Substitutions in a minibinder against a cyanobacterial methylmalonic aciduria and homocystinuria type D protein

A phenylalanine in a target loop stood out at this site, ringed by side chains from the strands and helix of a 66-residue minibinder. The target was the methylmalonic aciduria and homocystinuria type D protein from Cyanobacteriota, possibly a single domain of it. All structures and outcomes here were computed, and none was measured.

Target sequence: MARVKPMGVVNSTDSEQIQYAIHPPSAYVLSHLGQLLPDWSVTASSMLLVLQRSPCALFDRTPQTEANKNRLRTQFLELGLHFAAILRDRGYAAEVFDPKTGLPMLSSPGALVLDDVAIARAVLGYATLNHGNCSILLHPTWGSAVYPSTLISSAPCYVLAEIVNRSVGK

Starting binder: EEIGTDPDGVRYLRYPERVRRRSSADGSPTSREEDFYLYFDPDATPEDIAQIEALALRVLAPYVRQ

This is the structural model for those sequences.
């Protein structure tokens, strides 16, 4: 189903401070997997997008916005590495992309970095504001106060969803 | 407004106002007026585009010069 909205979206609170979206790999990821993750010997079968709400708009580049991004980056890396460990223990490949650099945390970097905003646009259908190489994700309710992050795995979507739901829904 | 399509088929329009964006995280503060382009789903309906434009307006309003 080519236009299916994200499966397994799990909100952790009514305030919607964090959203999880599980989706088959985008065409971009499939086409460039070897350049993104040169050490992988398997294909990607799922992606986890984590969207975190920022306490402030992330439009300007100020010490405050950079500090908020850094805090949200740390939070994602903790969650993502936890999920990746579970996936790897079950025999799947899993990779967490550093939202700051677009480079993999657990394997050798390739020639391409991953653009979390472009992934979110392609997968979730959200709009972006673009200027040159700068791209800003527009969340339907959070506006520019959104921090997107990505994990990619060889596990099927339903396996990834089970892991995420058990870890954050309870 | 004018709707374009990039080489990858992604639809966009130019936001009609010049937008001032600050950058001070790396030392000396700078502020530049820039043209922003609103990119959206190729399947977006006219209603979707209107909603996306309204969202962009709310996000950019603090940064548009009067």
């Amino acid at each position: 189903m080519a236009r299916v909205k994200p499966m397994g979206v799990v909100n952790s609170t009514d305030s919607e401070q964090i959203q999880y979206a599980i989706h088959p790999p985008s065409a971009y990821v499939l086409s460039h997997l070897g350049q993104l993750l040169p050490d992988w010997s398997v294909t990607a079968s799922s992606m986890l997008l984590v969207l975190q709400r920022s306490p402030c708009a992330l439009f300007d580049r100020t010490p405050q916005t950079e500090a908020n991004k850094n805090r949200l980056r740390t939070q994602f890396l903790e969650l993502g590495l936890h999920f990746a460990a579970i996936l790897r223990d079950r025999g799947y490949a899993a990779e967490v992309f550093d939202p700051k650099t677009g480079l993999p945390m657990l394997s050798s970097p390739g020639a391409l970095v991953l653009d979390d905003v472009a992934i979110a646009r392609a997968v979730l259908g959200y709009a972006t504001l673009n200027h040159g190489n700068c791209s800003i994700l527009l969340h339907p309710t959070w506006g520019s106060a959104v921090y997107p992050s990505t994990l990619i795995s060889s596990a099927p979507c339903y396996v990834l969803a089970e892991i995420v739901n058990r870890s954050v829904g309870k | 407004e004018e709707i374009g399509t990039d080489p990858d088929g992604v639809r966009y329009l130019r936001y009609p106002e010049r937008v001032r964006r600050r950058s001070s995280a790396d030392g000396s503060p700078t502020s530049r007026e820039e043209d922003f382009y609103l990119y959206f789903d190729p399947d977006a309906t006219p209603e979707d585009i209107a909603q996306i434009e309204a969202l962009a307006l709310r996000v950019l309003a603090p940064y548009v010069r009067q």

That phenylalanine was target F59. The binder's third strand ran beside its loop, the fourth strand paired with target T128 to H131, and the helix covered target A127, L129 and L138. Each round made substitutions in the baseline, the best binder up to that point.

With R21N, D35S and Y39F in round 1, the binder was predicted to bind far less avidly, and they were dropped. Binder R21 had lain against target F59 and hydrogen-bonded to its backbone, while D35 and Y39 had made backbone bonds to target H131 and T128. The variant could not be placed reliably. The shorter asparagine may have fallen short of F59, but no substitution was isolated.

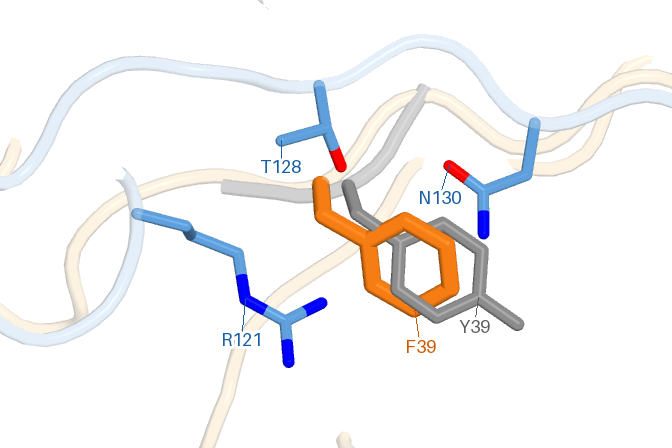
Y39F beside target R121, T128 and N130, with the old side chain gray, the new one orange and target residues blue. Here and below, any dashes link polar atoms that lie close in one sampled model; the text counts only contacts that most of the models share.

In round 2, E34H and D43Y appeared to impair predicted binding and were not kept. Binder E34 had rested on target H131 and hydrogen-bonded to it, whereas D43 had no lasting contact. The variant's position was uncertain, but E34H was the likelier cause.

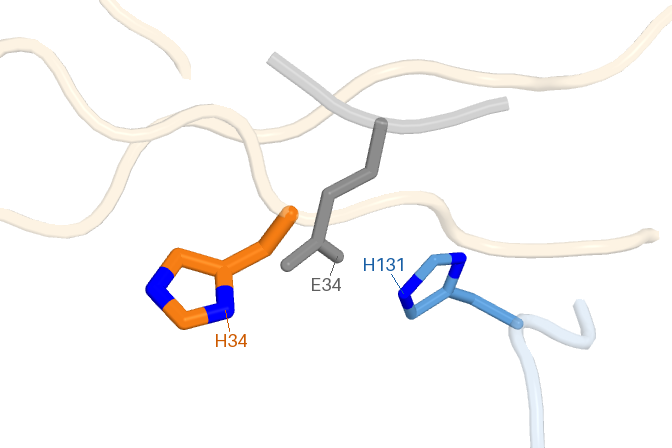
E34H near target H131, laid onto the earlier pose.

The F36L, Y39Q and V59H variant of round 3 was a far worse predicted binder and was discarded. Binder F36 had spanned target F59, L129, N130 and H131, and binder V59 had met target L138 and G143. No dependable pose emerged. Losing two aromatic rings and putting a polar group against leucine could each have hurt.

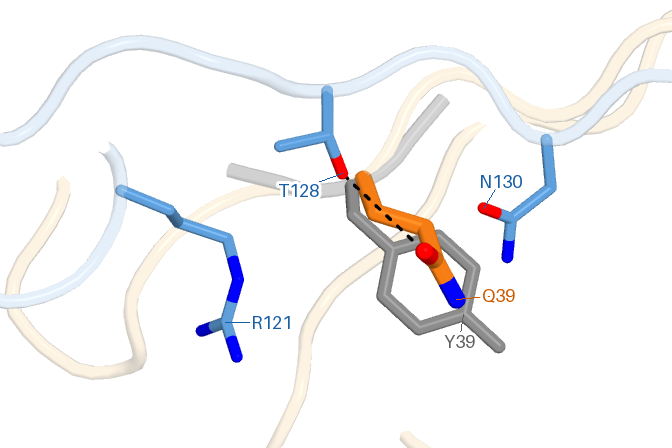
Y39Q with target R121, T128 and N130.

After Y39L and L55E in round 4, the modelled interface was plausibly less stable, so the baseline stood. Binder Y39 had lain over target N130, and L55 against target L138. The new arrangement was unresolved, though a carboxylate would be a poor partner for that leucine.

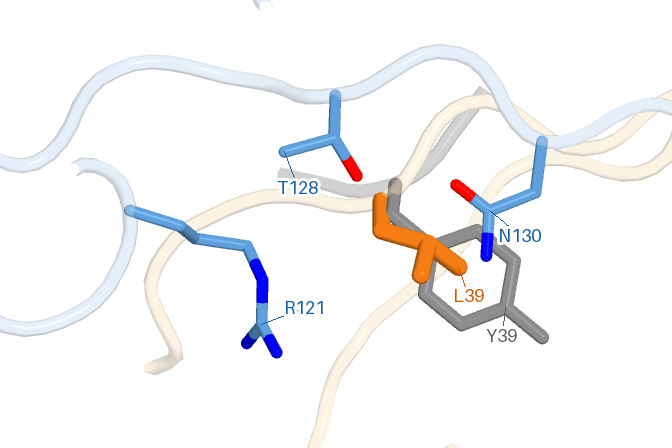
Y39L with target R121, T128 and N130.

With L38I and D43K in round 5, predicted recognition was poorer, and both were rejected. Binder L38 had pressed on target L129, while D43 had no regular partner. Isoleucine keeps the volume but branches nearer the backbone, which may have fitted badly. Without a trustworthy pose, the effects could not be separated.

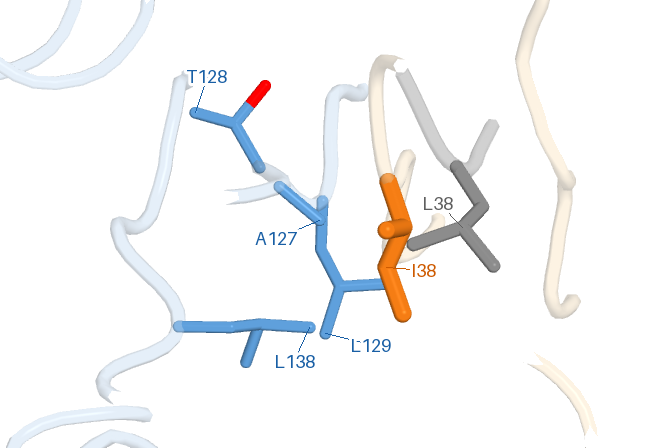
L38I near target A127, T128, L129 and L138, laid onto the earlier pose.

Round 6 examined E34H alone, which impaired predicted binding and was set aside. The complex was again poorly defined, so this substitution could account for round 2. A flexible acid probably suited target H131 better than a second imidazole did.

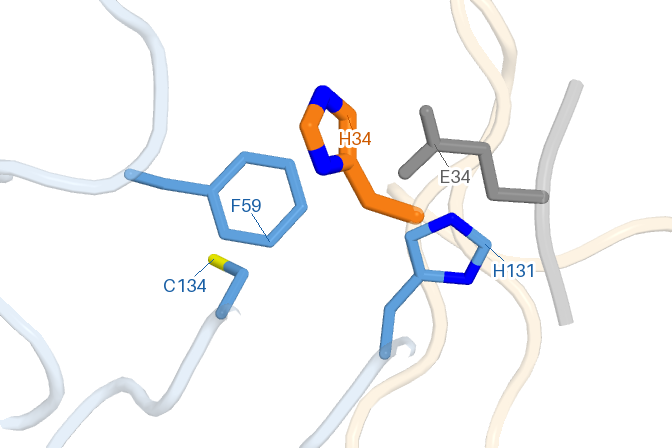
E34H near target F59, H131 and C134, laid onto the earlier pose.

With L38V and R65V in round 7, the binder was expected to bind more avidly, and this became the baseline. Binder V38 only grazed target A127, T128 and L129, where leucine had leaned on L129. Position 65 had no persistent contact before or after. The smaller side chain may have let the strands settle together, but the contacts showed no clear gain and neither substitution could be credited alone.

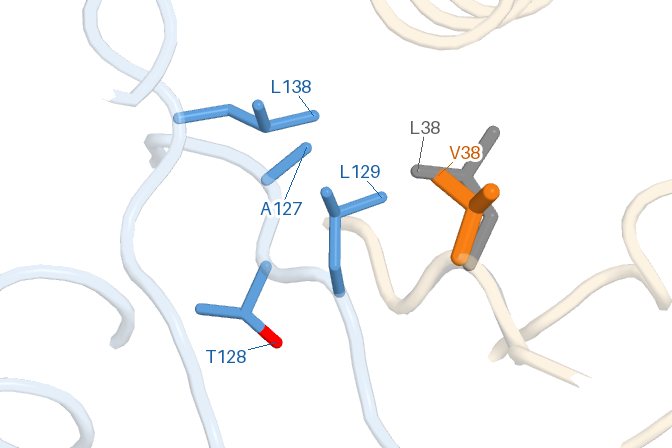
L38V with target A127, T128, L129 and L138.

In round 8, V64R appeared to improve predicted binding and was carried forward. Neither side chain engaged the target consistently, and a salt bridge between binder D41 and target R3 disappeared. The contacts did not explain the gain.

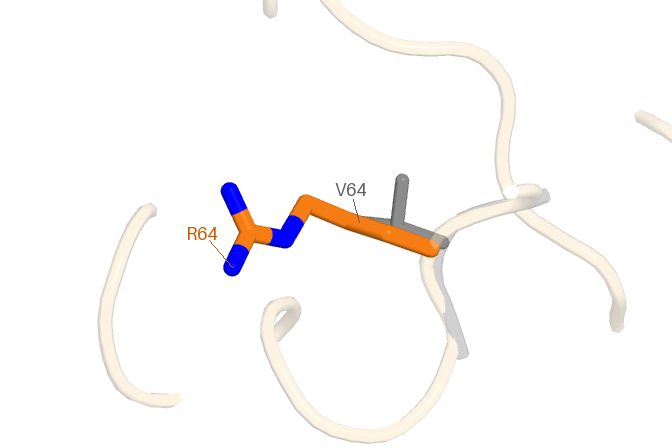
V64R, with no target residue close enough to draw.

The R21W, F36N and L55I variant of round 9 was a far worse predicted binder and went no further. It had no well-defined placement. The substitutions removed the arginine that bonded to the backbone of target F59, replaced the ring beside it with a small amide, and reshaped the side chain facing target L138. Any of these could have contributed.

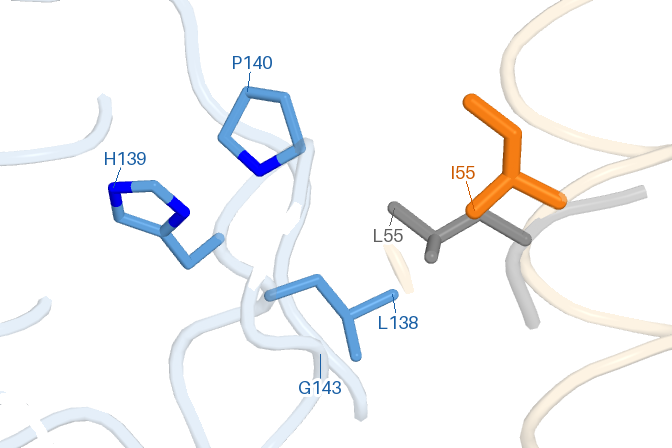
L55I near target L138, H139, P140 and G143, laid onto the earlier pose.

After F40W, D41N and I52V in round 10, the modelled interface was plausibly much less stable, and none was retained. Binder W40 skimmed target A127 as phenylalanine had, and V52 still sat on A127. Binder N41 brushed target R121 and G125, where aspartate had brushed R3 and G125. These small shifts did not explain so large a loss.

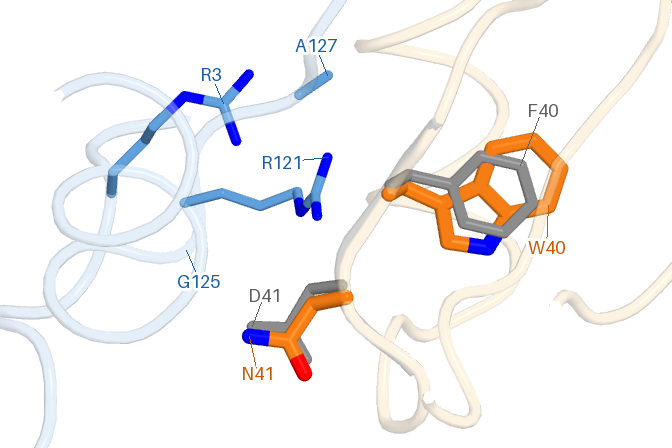
D41N and F40W with target R3, R121, G125 and A127.

With F36H in round 11, predicted recognition was far poorer, and phenylalanine stayed. The variant found no reliable position. Histidine, smaller and more polar, probably could not replace a six-membered ring lying across target F59, L129, N130 and H131. Here the loss belonged to position 36 alone.

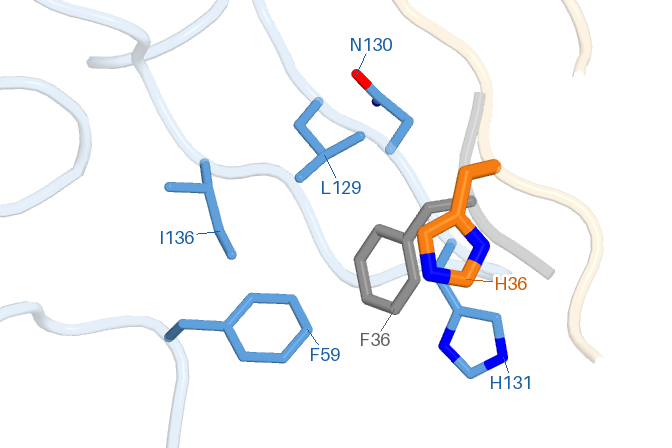
F36H with target F59, L129, N130, H131 and I136.

Round 12 combined R22K, S24Y and E34Q, which greatly impaired predicted binding and were dropped. Binder R22 had lain along target D60 and T62, both R22 and S24 had bonded to the backbone of target R61, and E34 had rested on target H131. The new pose was uncertain. A bulky tyrosine may have disturbed the loop pairing, though the other substitutions could also have mattered.

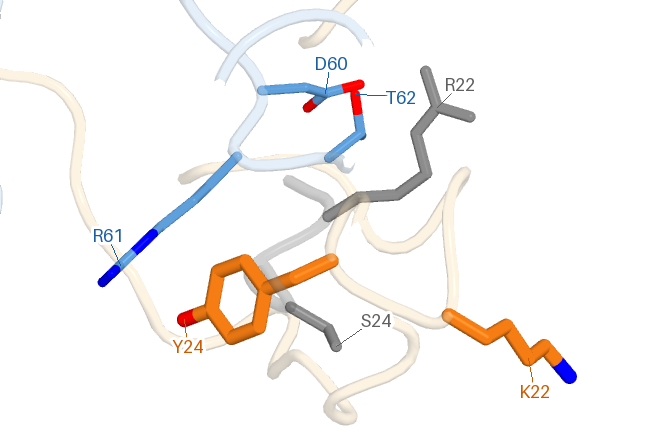
R22K and S24Y near target D60, R61 and T62, laid onto the earlier pose.

With I52Q in round 13, the binder was predicted to bind less avidly, leaving the baseline unchanged. Glutamine stayed on target A127 and added a hydrogen bond to the backbone of target G125. However, binder V19 lost its contact with target F59, and binder F36 lost target N130. The new bond seemingly did not repay looser packing elsewhere.

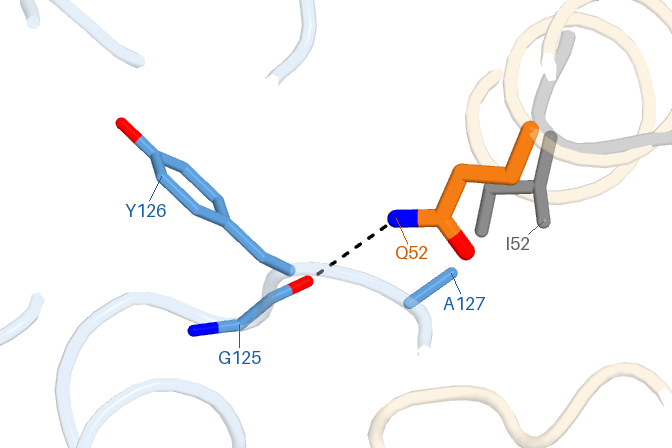
I52Q with target G125, Y126 and A127.

In round 14, F36H and Y63H appeared to impair predicted binding severely and were rejected. Both original rings had flanked target F59, with binder Y63 also meeting target D60. The variant's placement was doubtful. Since F36H alone had already caused a large loss, little could be learned about Y63H.

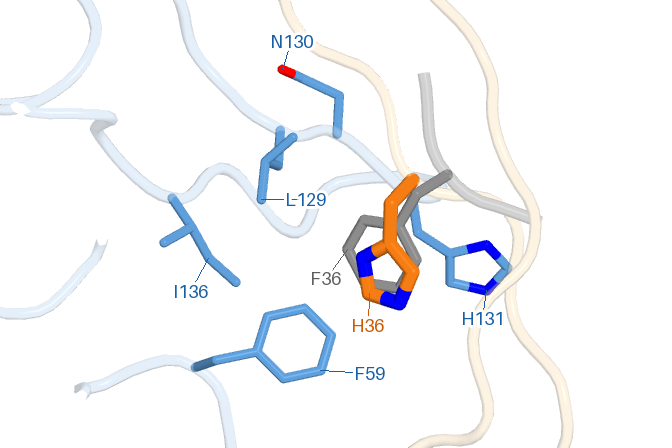
F36H near target F59, L129, N130, H131 and I136, laid onto the earlier pose.

The D48A, I52V and V59I variant of round 15 was a far worse predicted binder and was not kept. Binder position 48 lost a faint contact with target R3. Binder V52 and I59 kept their partners, but L55 came away from target L138, suggesting a shift in how the helix sat. I52V had also featured in round 10, making it a suspect, though never an isolated one.

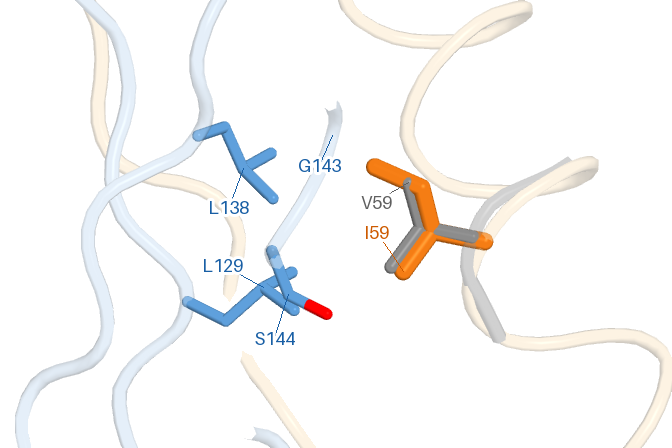
V59I with target L129, L138, G143 and S144.

After Q66E in round 16, the modelled interface was plausibly less stable, and glutamine remained. This terminal binder residue had no sustained contact in either form, yet binder V10 lost target R121 and V19 lost target F59. Any effect of the added charge was presumably indirect.

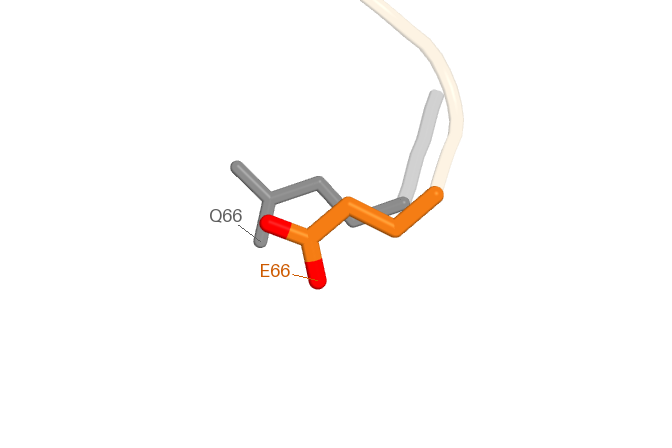
Q66E, with no target residue close enough to draw.

With E17A in round 17, predicted recognition was far poorer, and it was discarded. This binder loop residue had no stable target contact, yet the variant could not be positioned with confidence. The interface contacts offered no explanation.

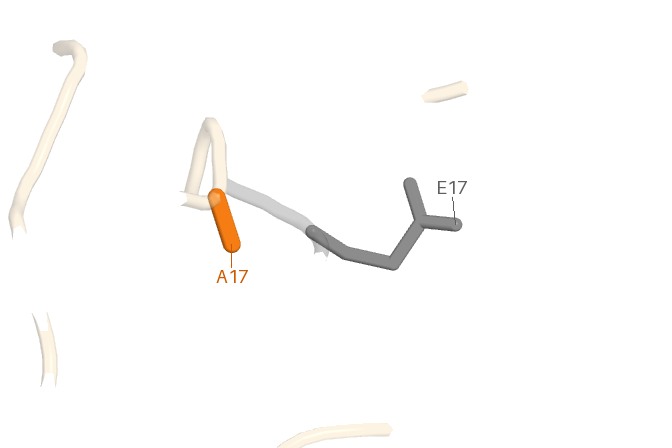
E17A, with no target residue close enough to draw.

Round 18 tested P62N, which strongly impaired predicted binding and was dropped. Binder P62 had no enduring target contact, and the variant's pose was unsettled. Proline restricts the backbone, so it may have shaped the helix end that held binder Y63 against target F59.

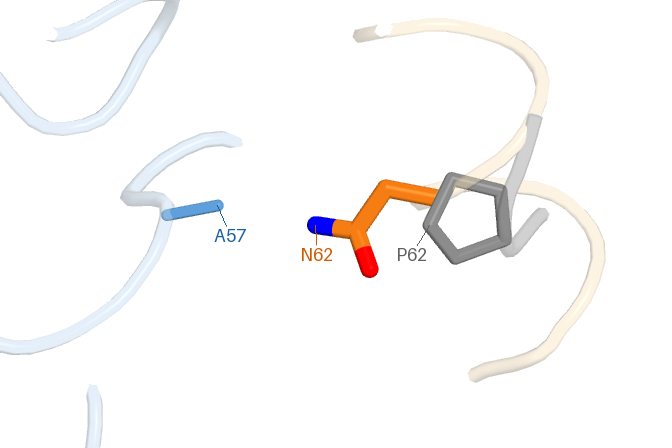
P62N near target A57.

With F36Y, D41L and D43T in round 19, the binder was expected to bind far more avidly, and all three were adopted. Binder Y36 kept the phenylalanine's contacts with target F59, L129, N130 and H131. Binder L41 nestled against target R121, A122 and G125, where aspartate had only grazed R3 and G125, and T43 gave up a contact with target M1. Leucine could suit the alanine and the arginine's aliphatic stem better than aspartate or asparagine, but its share of the gain was not isolated.

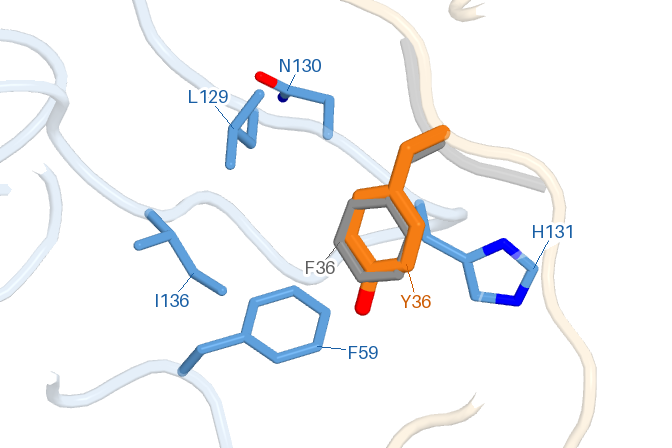
F36Y with target F59, L129, N130, H131 and I136.

That variant was the best overall, carrying F36Y, L38V, D41L, D43T, V64R and R65V. Its modelled interface was confident, and it was predicted to bind far better than the starting design.

Final binder: EEIGTDPDGVRYLRYPERVRRRSSADGSPTSREEDYYVYFLPTATPEDIAQIEALALRVLAPYRVQ

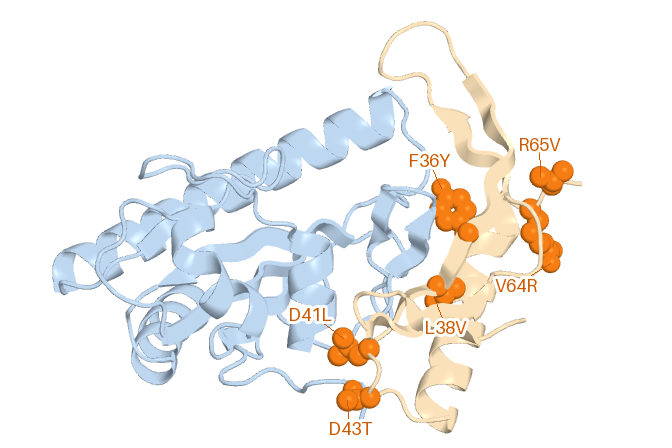
The final complex, with the target pale blue, the binder pale orange and side chains that differ from the start as orange spheres.

The predictions favored a binder that surrounded target F59, using phenylalanine or tyrosine at position 36 alongside V19, R21, L60 and Y63. They favored keeping backbone pairing from binder R22 and S24 to target R61, and from binder Y37 and Y39 to target N130 and T128. In the best design, binder R22 and D26 supplied complementary charges to target D60 and R61, and E34 lay on target H131. Nonpolar side chains covered the rest: binder I52 on target A127, L55 and V59 on target L138, V38 near target L129, and L41 by target R121 and A122.

The predictions disfavored histidine at binder position 34 or 36 and glutamine at 52. Replacing R21 or Y39 also fared badly, though only in combinations. Away from the contacts, they favored keeping binder E17, P62 and Q66 and placing arginine at 64, so a position without a target partner was not necessarily free to change.